Side-chain swaps in a minibinder against ribonuclease VapC

The target was ribonuclease VapC from a Thermoleophilaceae bacterium, possibly just one domain of it. The site was an exposed strand and neighbouring helices and loops, mixing hydrophobic and acidic side chains.

Target sequence: MKLAYLDASAVVKLFKSEPESGALEAALGGSVLWTSSEIVAVEAWCAARRVDRPDRLMRVEEVLSKIELLAFGPEIRDRAAEPFARPLRALDAIHAATALTLRDDLDAFFAYDLNLSSAVAAEGLSVASPGAG

Starting binder, 81 residues: MRRPSAETAGLLLASYARRGTGTPEAREILADYIERSDEEELYRMYRAAREYFPDASLEAIARVLGPEAAARLRERYERER

Here is the predicted structure of the unmutated complex.
Amino acid sequence: MKLAYLDASAVVKLFKSEPESGALEAALGGSVLWTSSEIVAVEAWCAARRVDRPDRLMRVEEVLSKIELLAFGPEIRDRAAEPFARPLRALDAIHAATALTLRDDLDAFFAYDLNLSSAVAAEGLSVASPGAG
Amino acid sequence: MRRPSAETAGLLLASYARRGTGTPEAREILADYIERSDEEELYRMYRAAREYFPDASLEAIARVLGPEAAARLRERYERER
Repeated sequence: MKLAYLDASAVVKLFKSEPESGALEAALGGSVLWTSSEIVAVEAWCAARRVDRPDRLMRVEEVLSKIELLAFGPEIRDRAAEPFARPLRALDAIHAATALTLRDDLDAFFAYDLNLSSAVAAEGLSVASPGAG
Repeated sequence: MRRPSAETAGLLLASYARRGTGTPEAREILADYIERSDEEELYRMYRAAREYFPDASLEAIARVLGPEAAARLRERYERER
């Protein structure tokens, strides 16, 4: 099995064409369960609306329908509030904490932010940033 | 897909119960886990789901597990708390 977790930066690349999007789609290929936090839906819609392009708005729902959105609850909230190896923005802490609930099964944490990637790697999760660099 | 841990299966169950929806892939994984698990594995999944989301609808969990399994696992969980 290949279980993937996508942070907001990864999700955005699936509906907004960026230099890394092709590599990301290729890495996510196969029979991978794609996961993220349910909070990523807010991040995705907010990101899409900043440009206000109709084609991008129509893609957001399609992309989100392919991702298993994991519920945000008290255990994840409490872990997100605990320290990480790097200071994290609140939503990034939620992504890290959500992915930690999957640690026994997670094959890759997909992210493009260096602070989040460093914090997640320090927790022992495998980080992927296809097409970066 | 290799068999998920009880923790991952519990998170999928709880997310379904809270959100009322899920991807076809997650539904298939969860259904397969429930079909192939023994009583102890089902209980570990149930406990994980209840611990991640204490507020999860017990009715929604029961719709996924079936009424007999849900009642049995709920009784054990409440007895052992």

All structures and binding outcomes here were computed, not measured. Every swap was in the binder, and each design was compared with the best so far, called the reference, which was initially the starting binder.

The first design was Ala26Ile, in the binder's second helix, where alanine rested against target Glu68. Checked in silico, it looked like a major downgrade. Isoleucine added contact with target Leu33, but distant binder Arg2 lost its hydrogen bonds and salt bridge. The branched side chain may have been too bulky for the helix to sit as before.

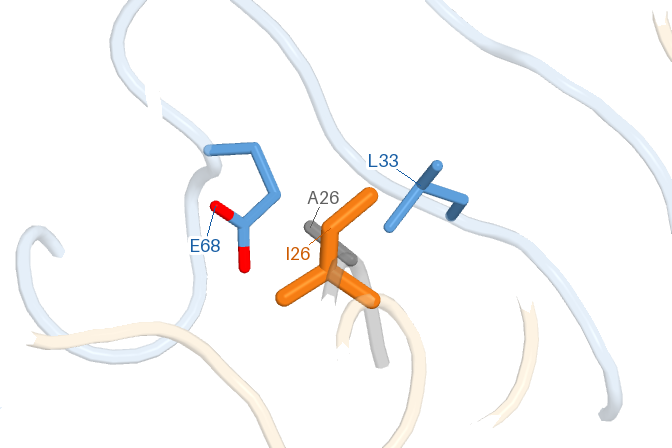
Ala26Ile beside target Leu33 and Glu68, with the old side chain gray, the new one orange and target residues blue. In every panel, a dashed line is a polar contact in that particular model; the text follows the consensus of the predictions, so the two can differ.

Leu12Lys changed a first-helix leucine that only grazed target Glu68 and Leu70. Against the reference, its predicted binding was judged far worse. No reliable bound arrangement emerged. Possibly a charge was unwelcome beside the target's leucines, or Leu12 supported the binder's own fold.

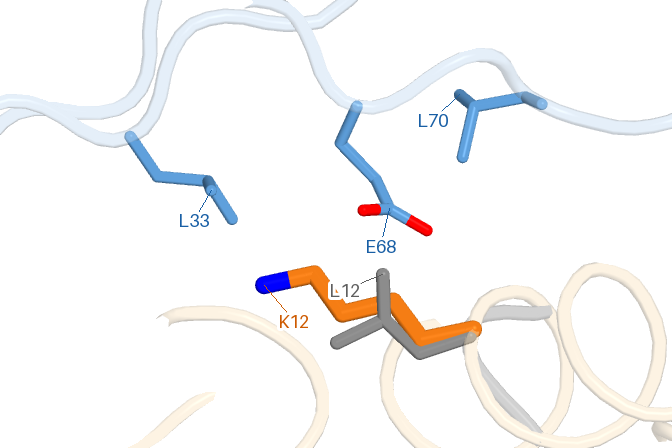
Leu12Lys laid onto the reference pose, near target Leu33, Glu68 and Leu70.

Arg19Lys replaced a first-helix arginine that formed a salt bridge with target Glu38, leaned on Leu69 and hydrogen-bonded to its backbone. The swap left predicted binding about where it was. Lysine kept the backbone bond and paired with target Glu68 instead, perhaps an even trade.

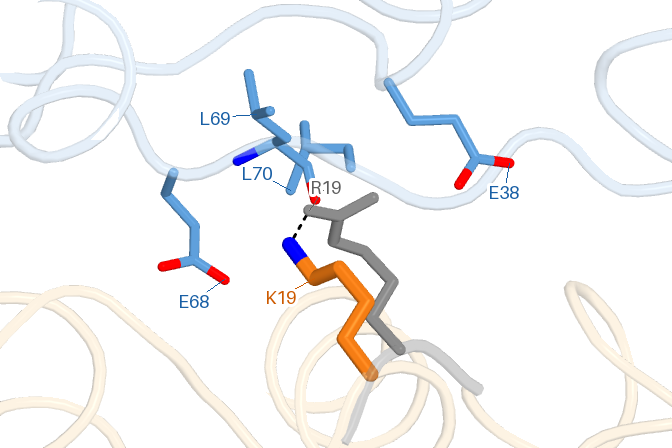
Arg19Lys with target Glu38, Glu68, Leu69 and Leu70.

Next came Glu25Tyr, where the second-helix glutamate brushed target Leu33. Following this swap, predicted binding was reduced. The ring lay against target Ser31, Val32 and Leu33, so the added contact did not explain the loss.

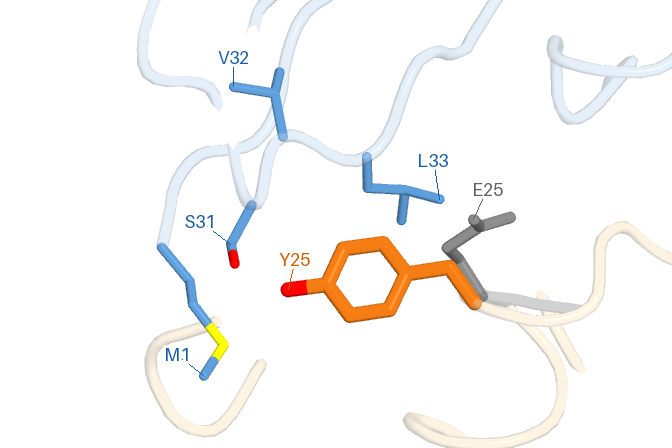
Glu25Tyr with target Met1, Ser31, Val32 and Leu33.

Leu12Arg and Arg19Phe came together, replacing the leucine near target Leu70 and the arginine paired with target Glu38. In silico, this looked like a severe downgrade. The complex could not be placed with confidence. A positive charge at binder position 12 was again a suspect, though phenylalanine could have contributed.

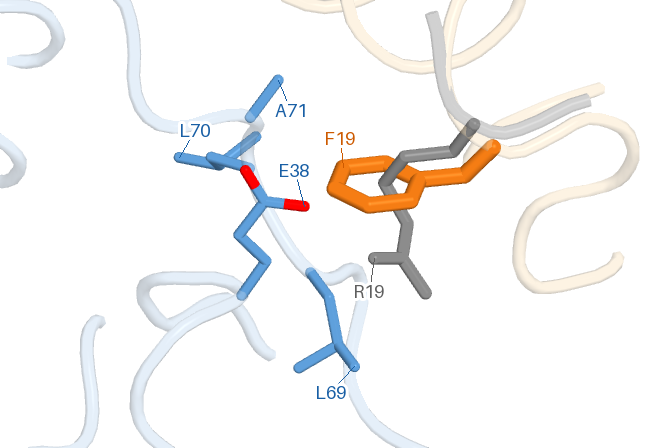
Arg19Phe laid onto the reference pose, near target Glu38, Leu69, Leu70 and Ala71.

Pro4Asp altered the binder's opening loop, where proline made glancing contact with target Asp105. The variant was predicted to bind far worse than the reference. It too lacked a dependable pose. An acid beside target Asp104 and Asp105 would plausibly be repelled, and losing proline may have loosened the loop.

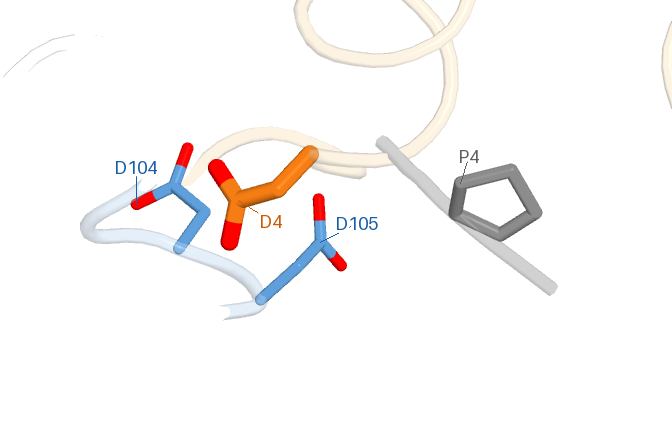
Pro4Asp laid onto the reference pose, near target Asp104 and Asp105.

Thr8Ile replaced a first-helix threonine that hydrogen-bonded to target Asp105. Placed in the reference, it shifted predicted binding sharply for the worse. Isoleucine touched target Met1, Leu3 and Asp105, and the whole binder moved. The lost hydroxyl had probably helped hold this end in register.

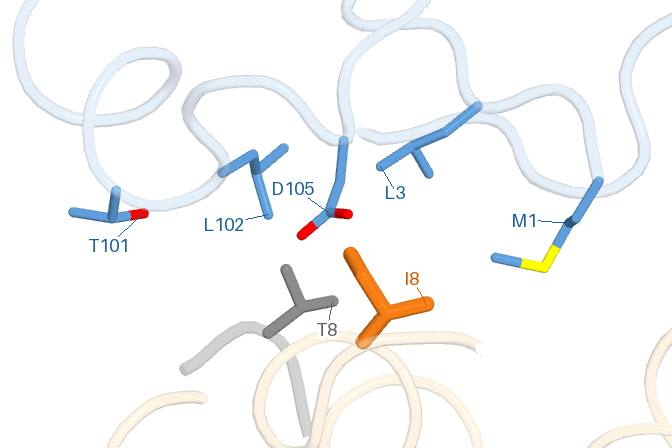
Thr8Ile with target Met1, Leu3, Thr101, Leu102 and Asp105.

Arg19Glu reversed the charge of the residue bridging to target Glu38 and bonding to the Leu69 backbone. Afterwards, predicted binding was essentially unaltered. Those interactions vanished, and the glutamate sat close to the like-charged Glu38. Together with the lysine result, this suggested that the salt bridge contributed little.

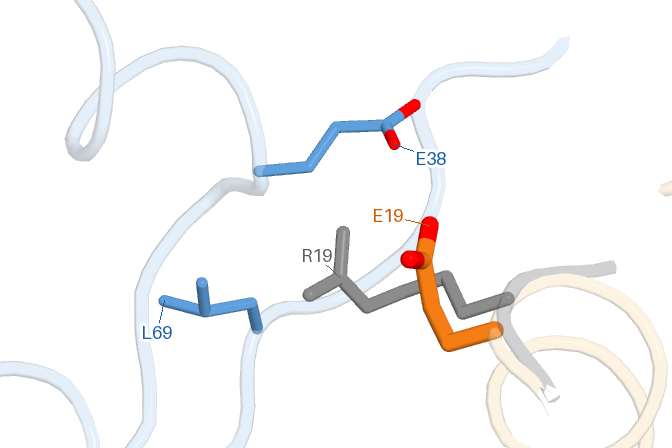
Arg19Glu with target Glu38 and Leu69.

Leu11Gly was paired with Tyr52Phe. The first-helix leucine had nestled against target Leu70 and Leu102, and the third-helix tyrosine against target Glu75 and Thr101. Computationally, the pair looked like a downgrade. Glycine scarcely reached Leu70, while phenylalanine met target Ile76 and Thr101. Lost hydrophobic packing and glycine's poor fit in helices were plausible causes, but neither swap was tested alone.

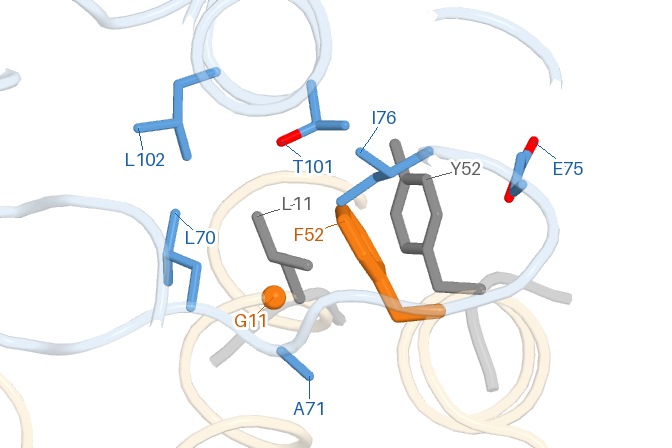
Leu11Gly and Tyr52Phe with target Leu70, Ala71, Glu75, Ile76, Thr101 and Leu102.

Met1Leu and Ser15Gln changed the binder's first residue, which touched the target's own Met1, and a first-helix serine bonded to the backbone of target Ala71. Modelled binding was judged much worse. Leucine nearly lost its contact, while glutamine bonded to the backbones of target Leu69 and Ala71 and pressed on Leu70. The longer side chain may have crowded the strand, though the swaps could not be separated.

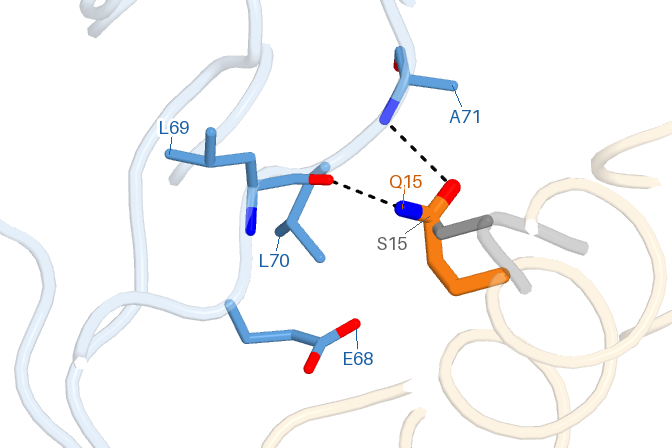
Ser15Gln with target Glu68, Leu69, Leu70 and Ala71.

Leu11Met revisited the leucine lying on target Leu70 and Leu102. It shifted predicted binding favorably, and this design became the reference. Methionine kept both partners, and binder Ser15 gained contact with Leu70. A flexible, unbranched hydrophobic chain probably fitted this patch more comfortably.

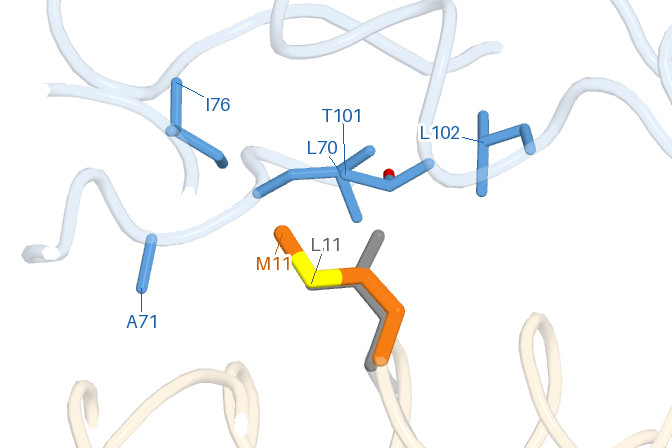
Leu11Met with target Leu70, Ala71, Ile76, Thr101 and Leu102.

Glu7Gly removed a first-helix acid that sat near target Asp104. Following the swap, computed binding was about the same, so Glu7 stayed. Glycine made no lasting target contact. Either the repulsion was mild, or relieving it was offset by a less stable helix.

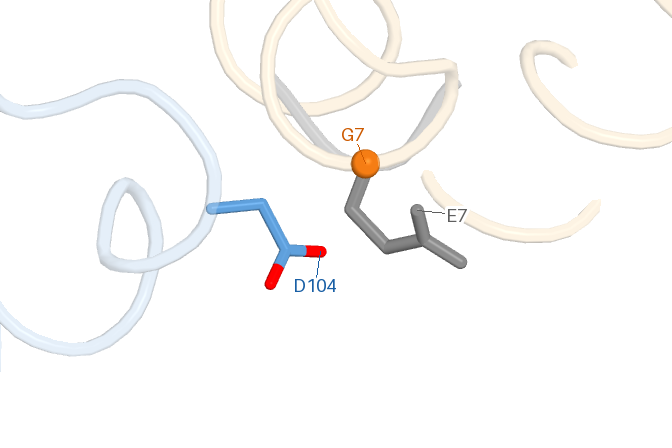
Glu7Gly near target Asp104.

Leu12Tyr and Glu25Asp altered two light contacts, the leucine's with target Glu68 and Leu70 and the glutamate's with target Leu33. Checked in silico, they looked like a large downgrade. Tyrosine spread across all three, and aspartate touched target Met1. The ring may have been too big for the space, although the shorter acid could also have mattered.

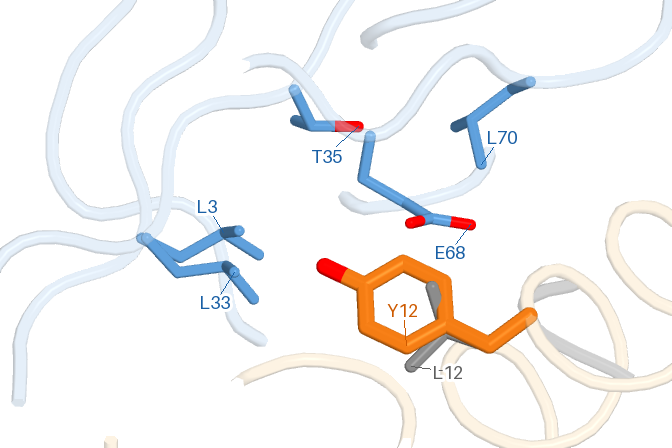
Leu12Tyr with target Leu3, Leu33, Thr35, Glu68 and Leu70.

Pro4Val and Ser15Thr replaced the proline grazing target Asp105 and the serine that touched target Leu70 and bonded to the Ala71 backbone. Predicted binding was judged better, and both swaps joined Met11 in the reference. Valine settled against Asp105, while threonine kept the serine's interactions and added contact with target Glu68. Both seemed to fill a little space without adding charge, but either could have driven the gain.

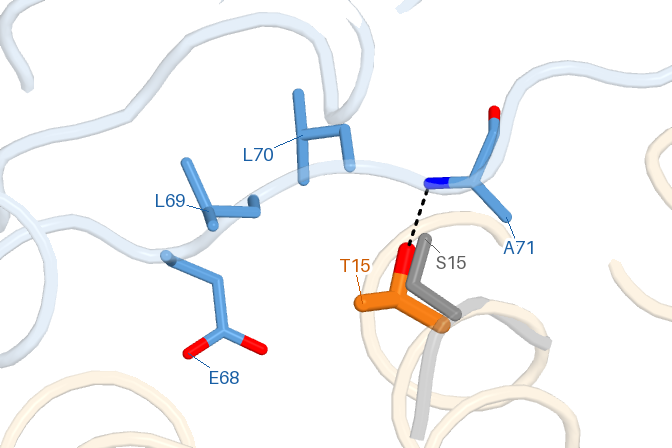
Ser15Thr with target Glu68, Leu69, Leu70 and Ala71.

Thr15Ser restored the serine, in combination with Arg18Leu. Threonine had touched target Glu68, Leu70 and Ala71, and the first-helix arginine had lain on Ala71 and formed a salt bridge with target Glu38. The pair shifted predicted binding strongly for the worse. Serine lost the Glu68 contact, and leucine lost the bridge and hardly reached Ala71. Since serine had served in earlier references, losing Arg18 was the likelier main cause, though it was not isolated.

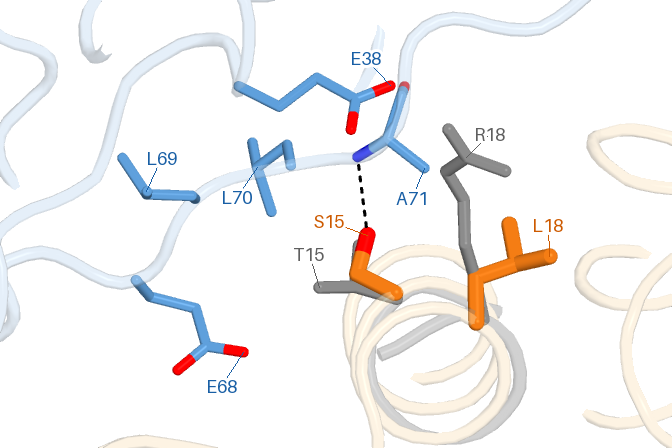
Thr15Ser and Arg18Leu with target Glu38, Glu68, Leu69, Leu70 and Ala71.

Asp32Asn and Glu51Arg changed a second-helix aspartate with no consistent target partner and a third-helix glutamate near target Glu75. Predicted binding was practically unaltered, and neither was kept. Asparagine also found no partner. Arginine formed a salt bridge with Glu75, but binder Phe53 lost contact with target Ala71 and Phe72, which may have cancelled any benefit.

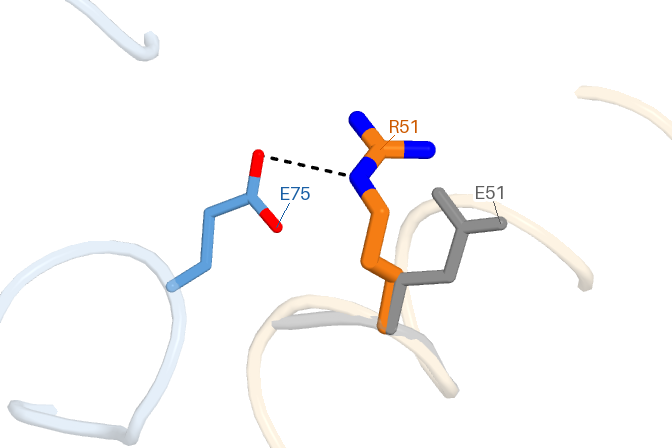
Glu51Arg with target Glu75.

Glu25Tyr returned alongside Ala26Val. In this reference, the glutamate touched target Met1 and Leu33, and the alanine touched target Leu33 and Glu68. In silico, the combination looked like a steep downgrade. Tyrosine hydrogen-bonded to target Ser31 and covered Val32 and Leu33, and valine kept alanine's partners, but binder Ile29 came off Leu33. As with the earlier single swaps here, extra bulk may have unseated the second helix.

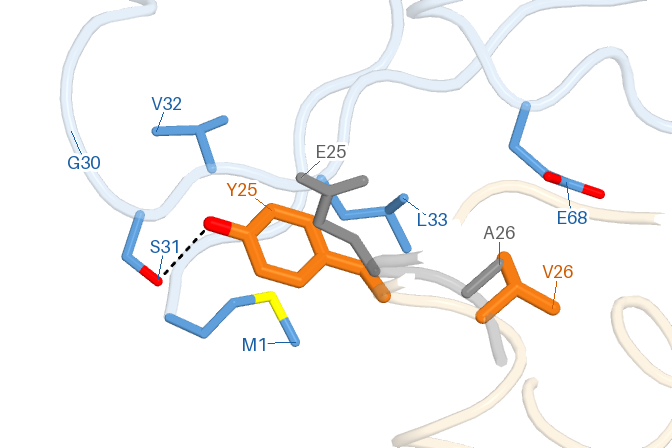
Glu25Tyr and Ala26Val with target Met1, Gly30, Ser31, Val32, Leu33 and Glu68.

The best design overall carried Pro4Val, Leu11Met and Ser15Thr. It was predicted to bind far better than the starting binder, with a confidently modelled interface.

Final sequence: MRRVSAETAGMLLATYARRGTGTPEAREILADYIERSDEEELYRMYRAAREYFPDASLEAIARVLGPEAAARLRERYERER

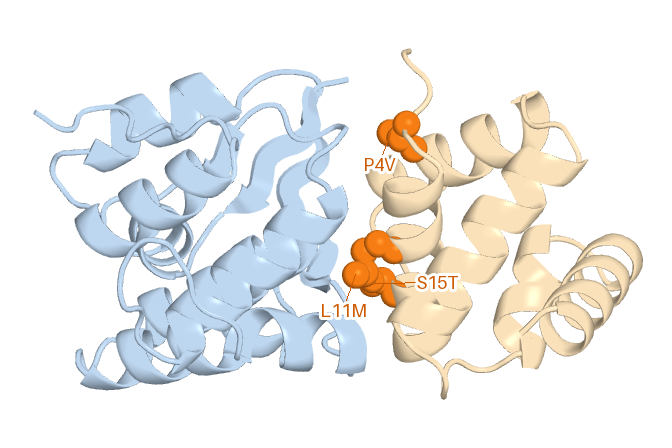
The final complex, with the target pale blue, the binder pale orange and the side chains changed from the start as orange spheres.

For this target, the predictions favored a close fit along the binder's first helix. Position 11 called for a flexible hydrophobic side chain, and in the final model its methionine reached target Leu70, Ile76, Thr101 and Leu102. Small hydroxyl-bearing residues suited position 8, bonded to target Asp105, and position 15, bonded to the target Ala71 backbone. Valine at 4 was favored together with threonine at 15, and arginine at 18, facing target Glu38, seemed worth keeping. Binder Ser5, Thr23, Ile29, Tyr52, Phe53 and Pro54 also lined the interface, but none was tested alone.

The predictions also favored keeping leucine at binder position 12 and alanine at 26. They argued against an acid at 4, isoleucine at 8, positive charge or a large ring at 12, tyrosine at 25 and branched bulk at 26. Charge changes at 7, 19 and 51 made little computed difference, so a snug fit with the backbone and side-chain hydrogen bonds at 8 and 15 intact appeared to matter more than adding contacts or salt bridges.